# Reading the interface between a minibinder and a VapC toxin

The target, a VapC family toxin of a type II toxin-antitoxin system: MHALTYVLDASAVLAVLNREPGADDIAVHFPGSAISAVNYAEVAQKRLERGMDPLSLRTRLLRSQIRIESFELEDAELTAELWPATRPFGLSLGDRACLALAIRLDLPALTCERAWAQLKTKADVRVVR

The starting minibinder, 73 residues long: MSEEERERAKAYAEKYVDQLRERAGGKADRESVKKAFYVFLMVEAPDEVLTTLSIEGLEVMFEAVDEKLRARA

Predicted complex (target, then binder):
């Protein structure tokens, strides 16, 4: 079992699921990572939009050693508090939920979105790709 | 993990080794095989593989694939 390492943004998971260039280099970070239930819902919704069964997603995440973390009141408060610093870069509610979980777990957030490198928040961010 | 699960993991390794080699771009080094294996779990693995093997069983499957590809190299 790998040490707990990252909180995953939906973009990183989708990059692998969609077989985007560099997927192999992204997926190597998945064992020992966590994802917010909010971002899980985003990924599951994207699979439904493509007519895919979202139930297999949970199994694939579990077997890839990705923990799905509940979205708690503390996460909601952090998500709201992140709005001023993230608004100029267009981060969504789901993006801020990812950052909130990263702050709560004291782990870096892993994302494919380059704009996140400019954020000045408590969250540590690692942009892949 | 039971001996039955171990044997199942090895059987799956034999069944999917060629697909995993193709995913790894024909490379047989352990790191390339590991990267291909993680993508396989996320995208390509049939539900049967994911539901009948524990995480320990999937590790046995990976090690068997790695061994088979190294033997061919």
């Amino acid at each position: 079992m790998h040490a707990l390492t990252y909180v995953l943004d939906a973009s990183a998971v989708l990059a692998v699921l969609n077989r985007e260039p560099g997927a192999d280099d992204i997926a190597v970070h998945f064992p020992g990572s966590a994802i917010s239930a909010v971002n899980y819902a985003e990924v599951a919704q994207k699979r439904l939009e493509r007519g895919m069964d979202p139930l297999s997603l949970r199994t694939r995440l579990l077997r890839s050693q990705i923990r799905i973390e509940s979205f708690e009141l503390e996460d909601a408060e952090l998500t709201a508090e992140l709005w001023p610093a993230t608004r100029p870069f267009g981060l969504s509610l789901g993006d801020r939920a990812c950052l909130a979980l990263a702050i709560r777990l004291d782990l870096p957030a892993l994302t494919c979105e380059r704009a996140w490198a400019q954020l000045k928040t408590k969250a540590d961010v690692r942009v892949v790709r | 993990m039971s001996e039955e699960e171990r044997e199942r993991a090895k059987a799956y390794a034999e069944k999917y080794v060629d697909q995993l080699r193709e995913r790894a771009g024909g490379k047989a080094d352990r790191e390339s095989v590991k990267k291909a294996f993680y993508v396989f779990l996320m995208v390509e693995a049939p539900d049967e593989v994911l539901t009948t093997l524990s995480i320990e069983g999937l590790e046995v499957m990976f090690e068997a694939v790695d061994e088979k590809l190294r033997a061919r190299a």

The site has a hydrophobic patch (target V16, L17, F30 and L61), an acidic edge (target D24 and D25) and an arginine-bearing helix (target R60 and R63). The binder's second helix lies across the patch and the edge, while its later helices and loops meet the arginines.

All structures here are modelled, and every effect on binding is an estimate that no experiment has tested. Each variant is built on and compared with the best design so far, called the template.

## Around the arginines and the hydrophobic patch

What happens with T51N in the binder's third helix and I55V in its fourth?

Prediction: The modelled interaction gets stronger. N51 only grazes target T59, as threonine did, and the smaller V55 still rests against target Q65. Binder L50 loses its contact with target T59. These contacts do not explain the gain, and both substitutions enter the template.

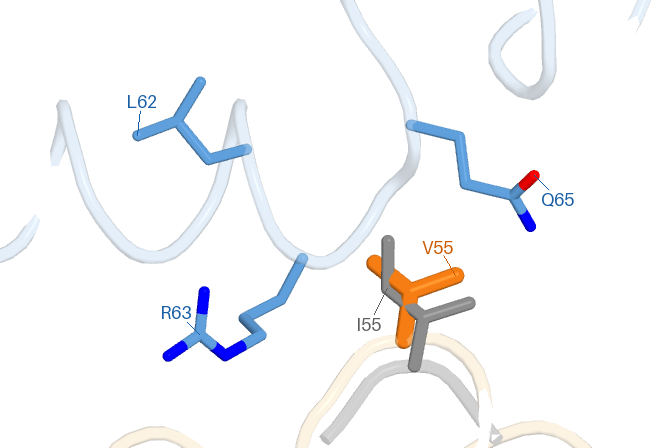
I55V beside target L62, R63 and Q65, with the old side chain gray, the new one orange and target residues blue. The close-ups each come from a single predicted structure, whose polar contacts are dashed; the discussion ignores those that don't recur across predictions.

What does L58D do in the fourth helix?

Prediction: Modelled affinity falls sharply. Leucine lies against target R63, whereas aspartate forms a salt bridge with it, and binder V55 loses target Q65. Arginine has a hydrocarbon stem as well as a charged tip, and nonpolar packing may be worth more here than pairing charges.

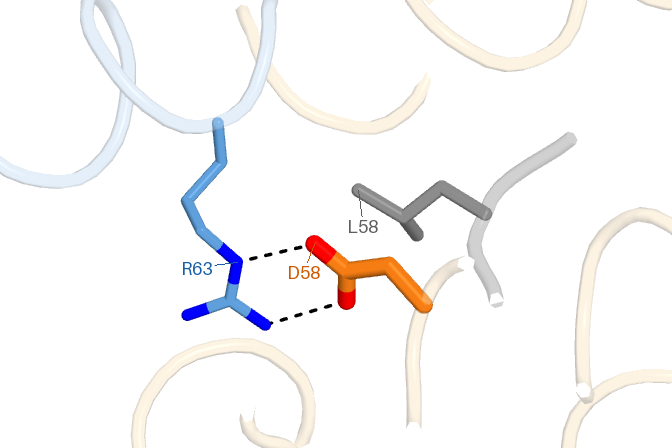
L58D next to target R63.

How about M42K in the second helix, with S54Q in a loop?

Prediction: The modelled interaction is far weaker, and no reliable pose emerges. M42 nestles among target V16, L17, F30, L61 and S64, while S54 only skims target R63. Burying a charged lysine is a plausible cause, though the two effects cannot be separated.

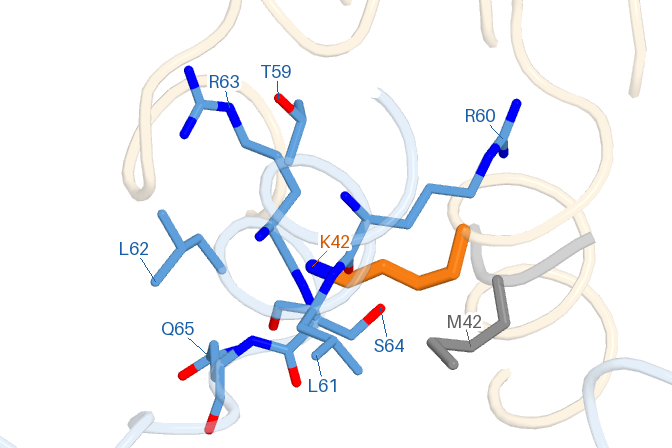
M42K laid onto the template's pose, with target residues T59 through Q65.

Suppose we combine V43L in the second helix with E59D in the fourth?

Prediction: Computed affinity drops steeply. L43 keeps valine's contacts with target V16 and R19 and adds a backbone hydrogen bond to the latter. Binder position 59 stays at the fringe of target Q65. Elsewhere, binder K35 and Y38 lose their packing against target D24 and A27, respectively, so the larger leucine may shift the helix.

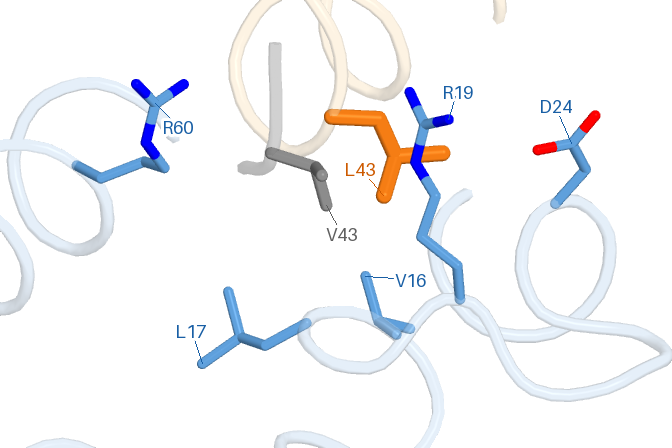
V43L among target V16, L17, R19, D24 and R60.

What follows from E44A in the second helix and L50Y in the third?

Prediction: Expected affinity is much lower, and the binder cannot be placed with confidence. In the template, E44 leans on target R19 and L50 fits against target R60 and R63. Alanine may be too short, tyrosine too bulky, or both.

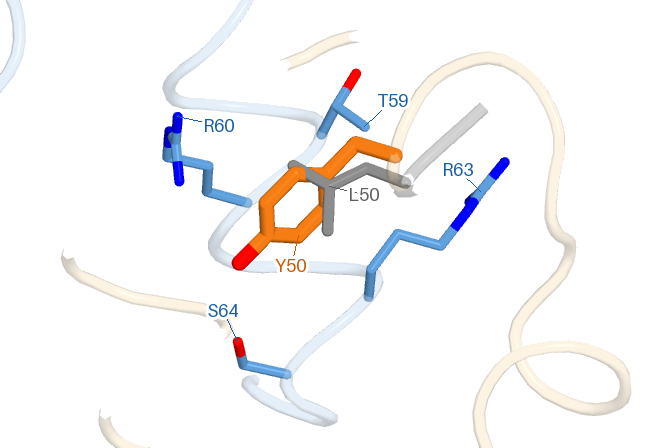
L50Y with target T59, R60, R63 and S64.

## The acidic edge and the second helix

How does the binder respond to R23K in its first helix and K35E in its second?

Prediction: The modelled interaction weakens greatly. Two salt bridges disappear, from R23 to target D24 and from K35 to target D25. E35 now places a negative charge beside both aspartates, which probably turns attraction into repulsion.

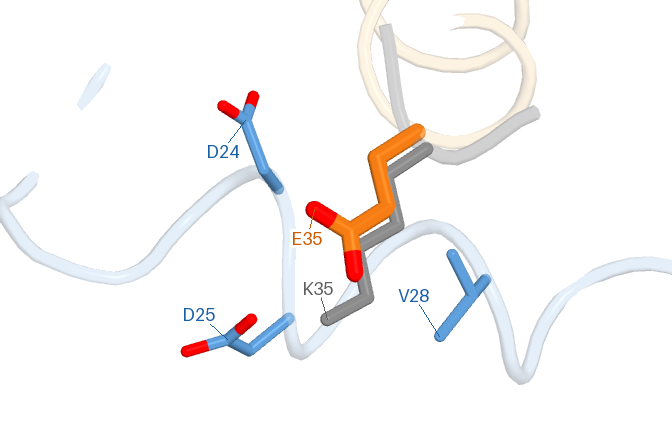
K35E facing target D24, D25 and V28.

What if two neighbours in the second helix change together, as M42I and V43L?

Prediction: There is a large fall in computed affinity. Of methionine's partners, I42 keeps only target F30 and S64. L43 still touches target V16, but binder K35 loses its salt bridge. Branched isoleucine seems to lack methionine's reach, although V43L also appeared in an earlier setback and may share the blame.

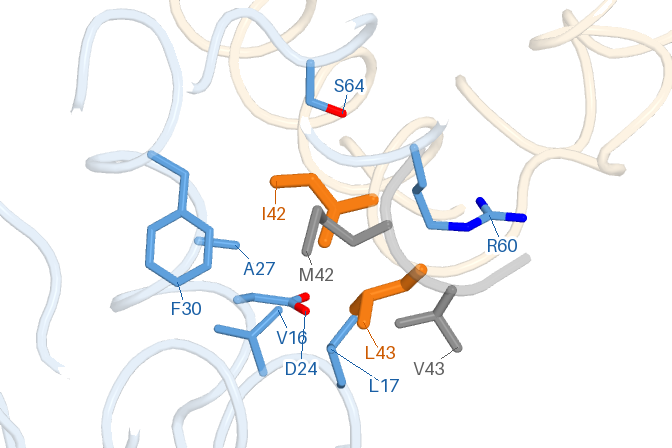
M42I and V43L with target residues including V16, L17, F30 and S64.

And V43T on its own?

Prediction: Modelled affinity holds about level. Threonine keeps target R19 and trades target V16 for L17, so a side chain of valine's size appears acceptable even with a hydroxyl. Binder R23 loses its salt bridge to target D24 with no evident net cost. The template keeps valine.

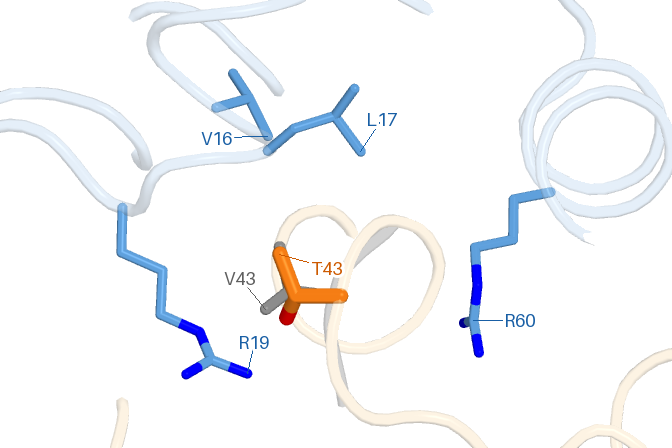
V43T near target V16, L17, R19 and R60.

Where do E31R in the second helix and L50Q in the third take us?

Prediction: Expected affinity falls a long way, leaving no dependable pose. E31 has no lasting contact with the target, whereas L50 sits against target R60 and R63. Losing that nonpolar side chain is the likelier cause, but the charge reversal could also matter.

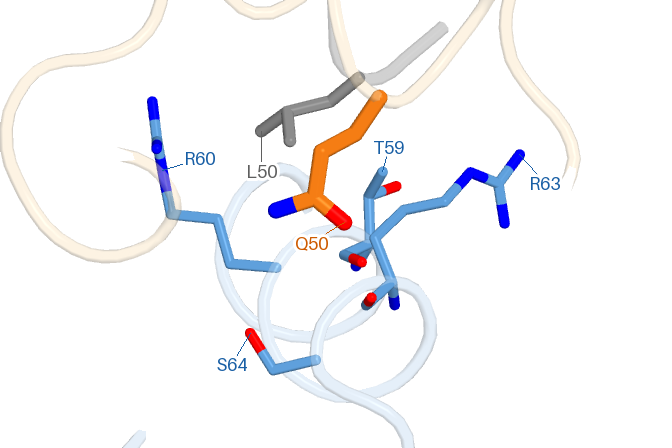
L50Q laid onto the template's pose, beside target T59, R60, R63 and S64.

What comes of V39L in the second helix?

Prediction: Computed affinity rises. Valine touches target D24, and leucine reaches target A23 as well. Binder K34 also settles against target V28. The longer side chain probably fills spare room, and the gain comes even though binder R23 loses its salt bridge. V39L joins the template.

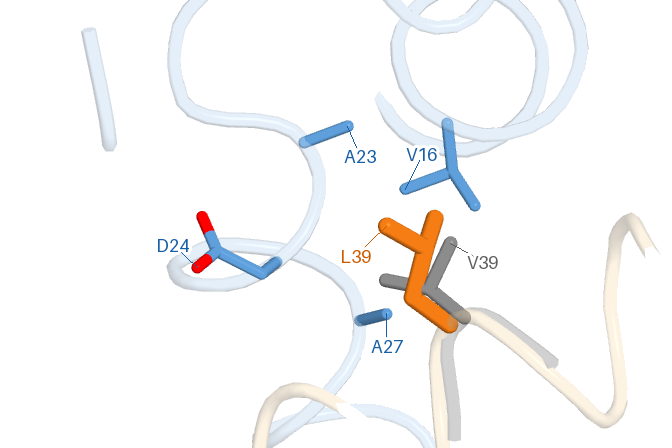
V39L with target V16, A23, D24 and A27.

## The loop and the flanks of the site

What is the effect of A45G, in the loop after the second helix, together with V55E in the fourth helix?

Prediction: The modelled interaction becomes much weaker, with no trustworthy placement of the binder. A45 makes a backbone hydrogen bond to target R60, and V55 rests on target Q65. Glycine could keep such a bond but may loosen the loop, while glutamate puts a charge where a nonpolar group sat.

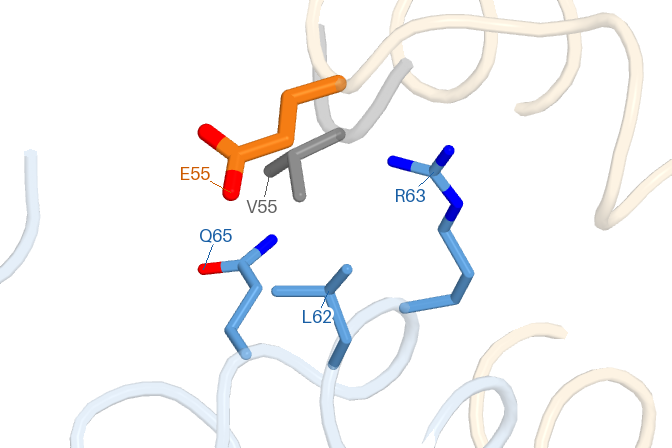
V55E beside target L62, R63 and Q65.

How do Y38F in the second helix and A45M in the loop fare?

Prediction: Modelled affinity declines sharply. F38 keeps target A27 and P31 and adds target F30 and S64, while M45 preserves the backbone bond to target R60. However, binder L39 loses target A23 and D24, and binder K34 loses target V28. The new contacts may come at the expense of the helix's fit along the acidic edge.

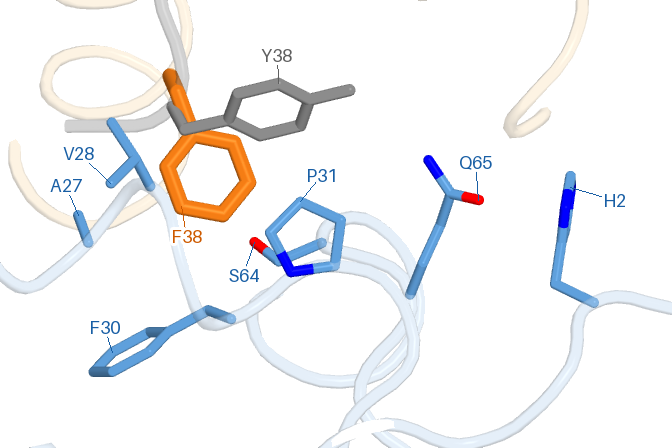
Y38F with target residues including A27, F30, P31 and S64.

What should we expect from K34P in the second helix and L58F in the fourth?

Prediction: The computed interaction gets weaker. F58 lies against target R63 as leucine did, but P34 hardly reaches target V28, lysine's partner, and binder L39 loses target A23. Proline lacks the backbone NH used in helical hydrogen bonds and may distort the helix, though phenylalanine could contribute too.

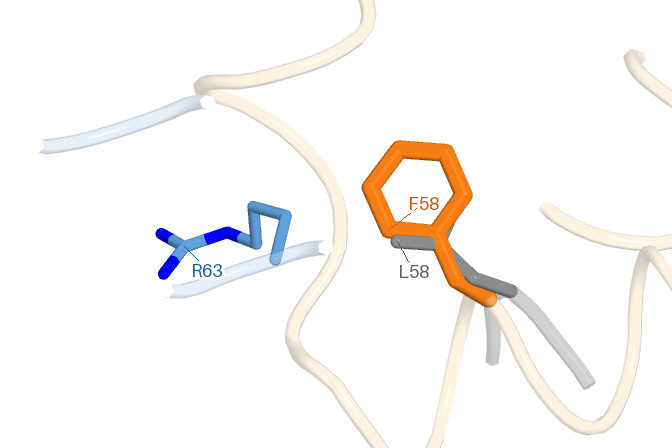
L58F next to target R63.

What about pairing Y38A with V43T, both in the second helix?

Prediction: Expected affinity goes up. A38 keeps target A27 but gives up target P31, and T43 again exchanges target V16 for L17. Since V43T alone was neutral on an earlier template, the gain may come from alanine or from the combination. A small side chain perhaps lets the helix sit more comfortably. Both substitutions are carried forward.

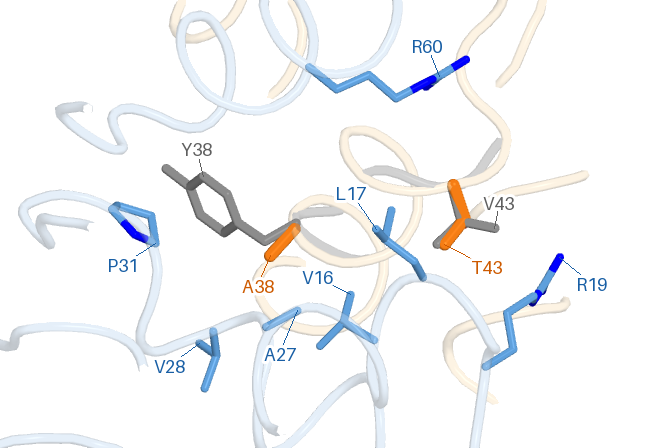
V43T and Y38A with target residues including V16, L17, R19, A27 and P31.

## From the outer surface to the centre

Does K68E, late in the fourth helix, make a difference?

Prediction: The modelled interaction is essentially unchanged. Neither lysine nor glutamate makes a steady contact with the target, which probably explains why reversing the charge is tolerated. The template retains K68.

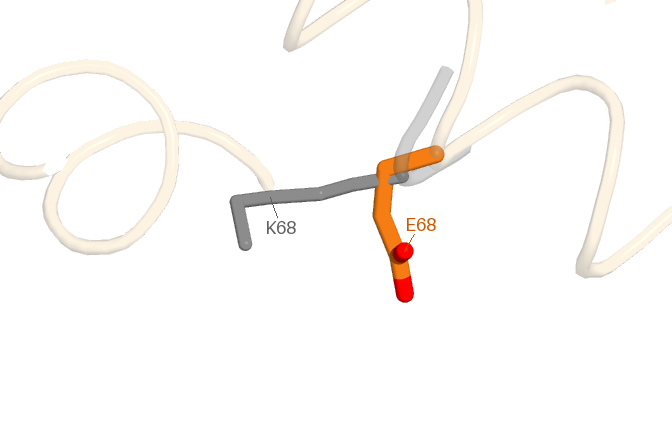
K68E, with no target residue near enough to draw.

What happens with R23Q in the first helix and K35Y in the second?

Prediction: Computed affinity falls heavily. Q23 removes a positive charge from beside target R19 but finds no steady partner. Y35 keeps only target V28, losing its packing against target D24 and the salt bridge to target D25. As with K35E, the missing lysine is a likely cause, though neither variant isolates it.

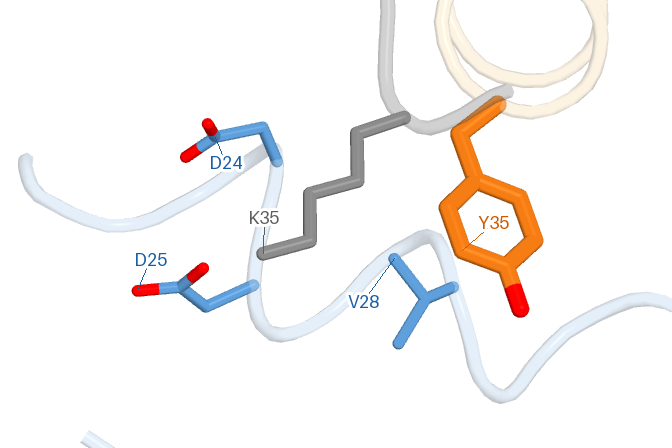
K35Y facing target D24, D25 and V28.

How does M42V in the second helix work out with A45G in the loop?

Prediction: A far weaker modelled interaction results, and the pose is uncertain. Valine probably cannot span the hydrophobic patch as methionine does, and glycine may again unsettle the backbone that bonds to target R60.

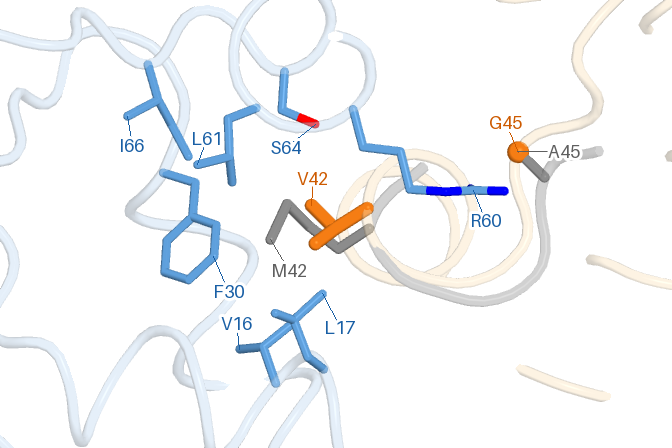
M42V and A45G with target residues including V16, L17, F30, R60 and L61.

What does A38K do in the second helix?

Prediction: Modelled affinity drops markedly. Lysine keeps target A27 and regains target P31, but binder K34 loses target V28. A long, charged side chain seems ill suited to this nonpolar spot, despite touching more of it. The template keeps alanine.

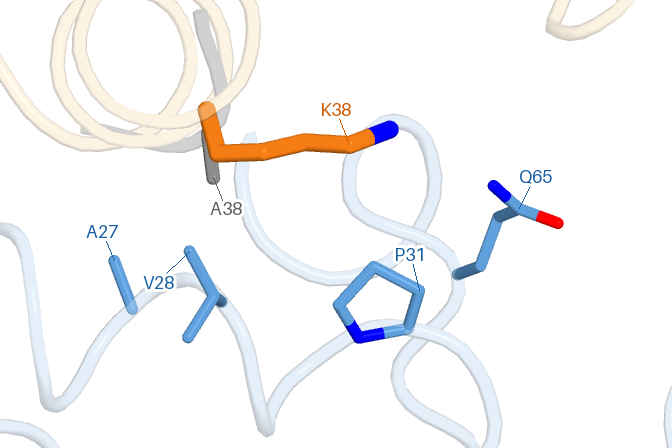
A38K near target A27, V28, P31 and Q65.

## What this target wants from a binder

The best design carries Y38A, V39L, V43T, T51N and I55V, and its predicted affinity is far above that of the start.

Its sequence: MSEEERERAKAYAEKYVDQLRERAGGKADRESVKKAFALFLMTEAPDEVLNTLSVEGLEVMFEAVDEKLRARA

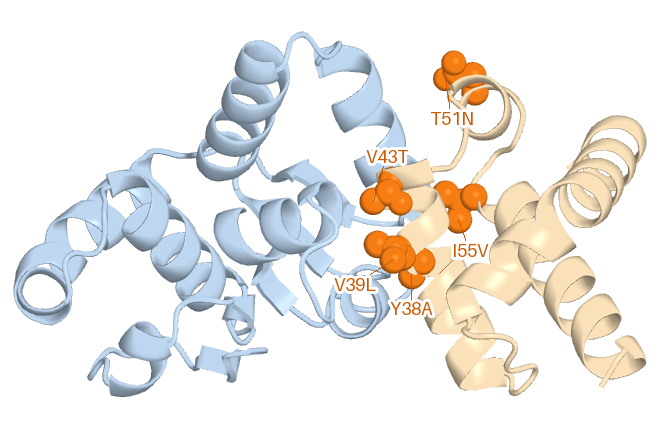
The whole final complex, with the target pale blue, the binder pale orange and side chains that differ from the start as orange spheres.

The predictions favor a second helix with methionine at position 42, reaching across the hydrophobic patch, and lysine at 35, paired with target D25. Around these they favor a small alanine at 38, leucine at 39, and a compact valine or threonine at 43.

Against target R60 and R63, the favored design keeps leucines at binder positions 50 and 58, a salt bridge from D47, and backbone hydrogen bonds from L41, A45, L50 and L53. Binder V55 rests against target Q65.

The clearest predicted penalties are for aspartate at 58 and lysine at 38. Paired substitutions also argue, less directly, against replacing M42, K35 or L50, and against leucine at 43, proline at 34 or glycine at 45. An added contact or salt bridge does not reliably raise predicted affinity, so judge each side chain by how the whole interface fits around it.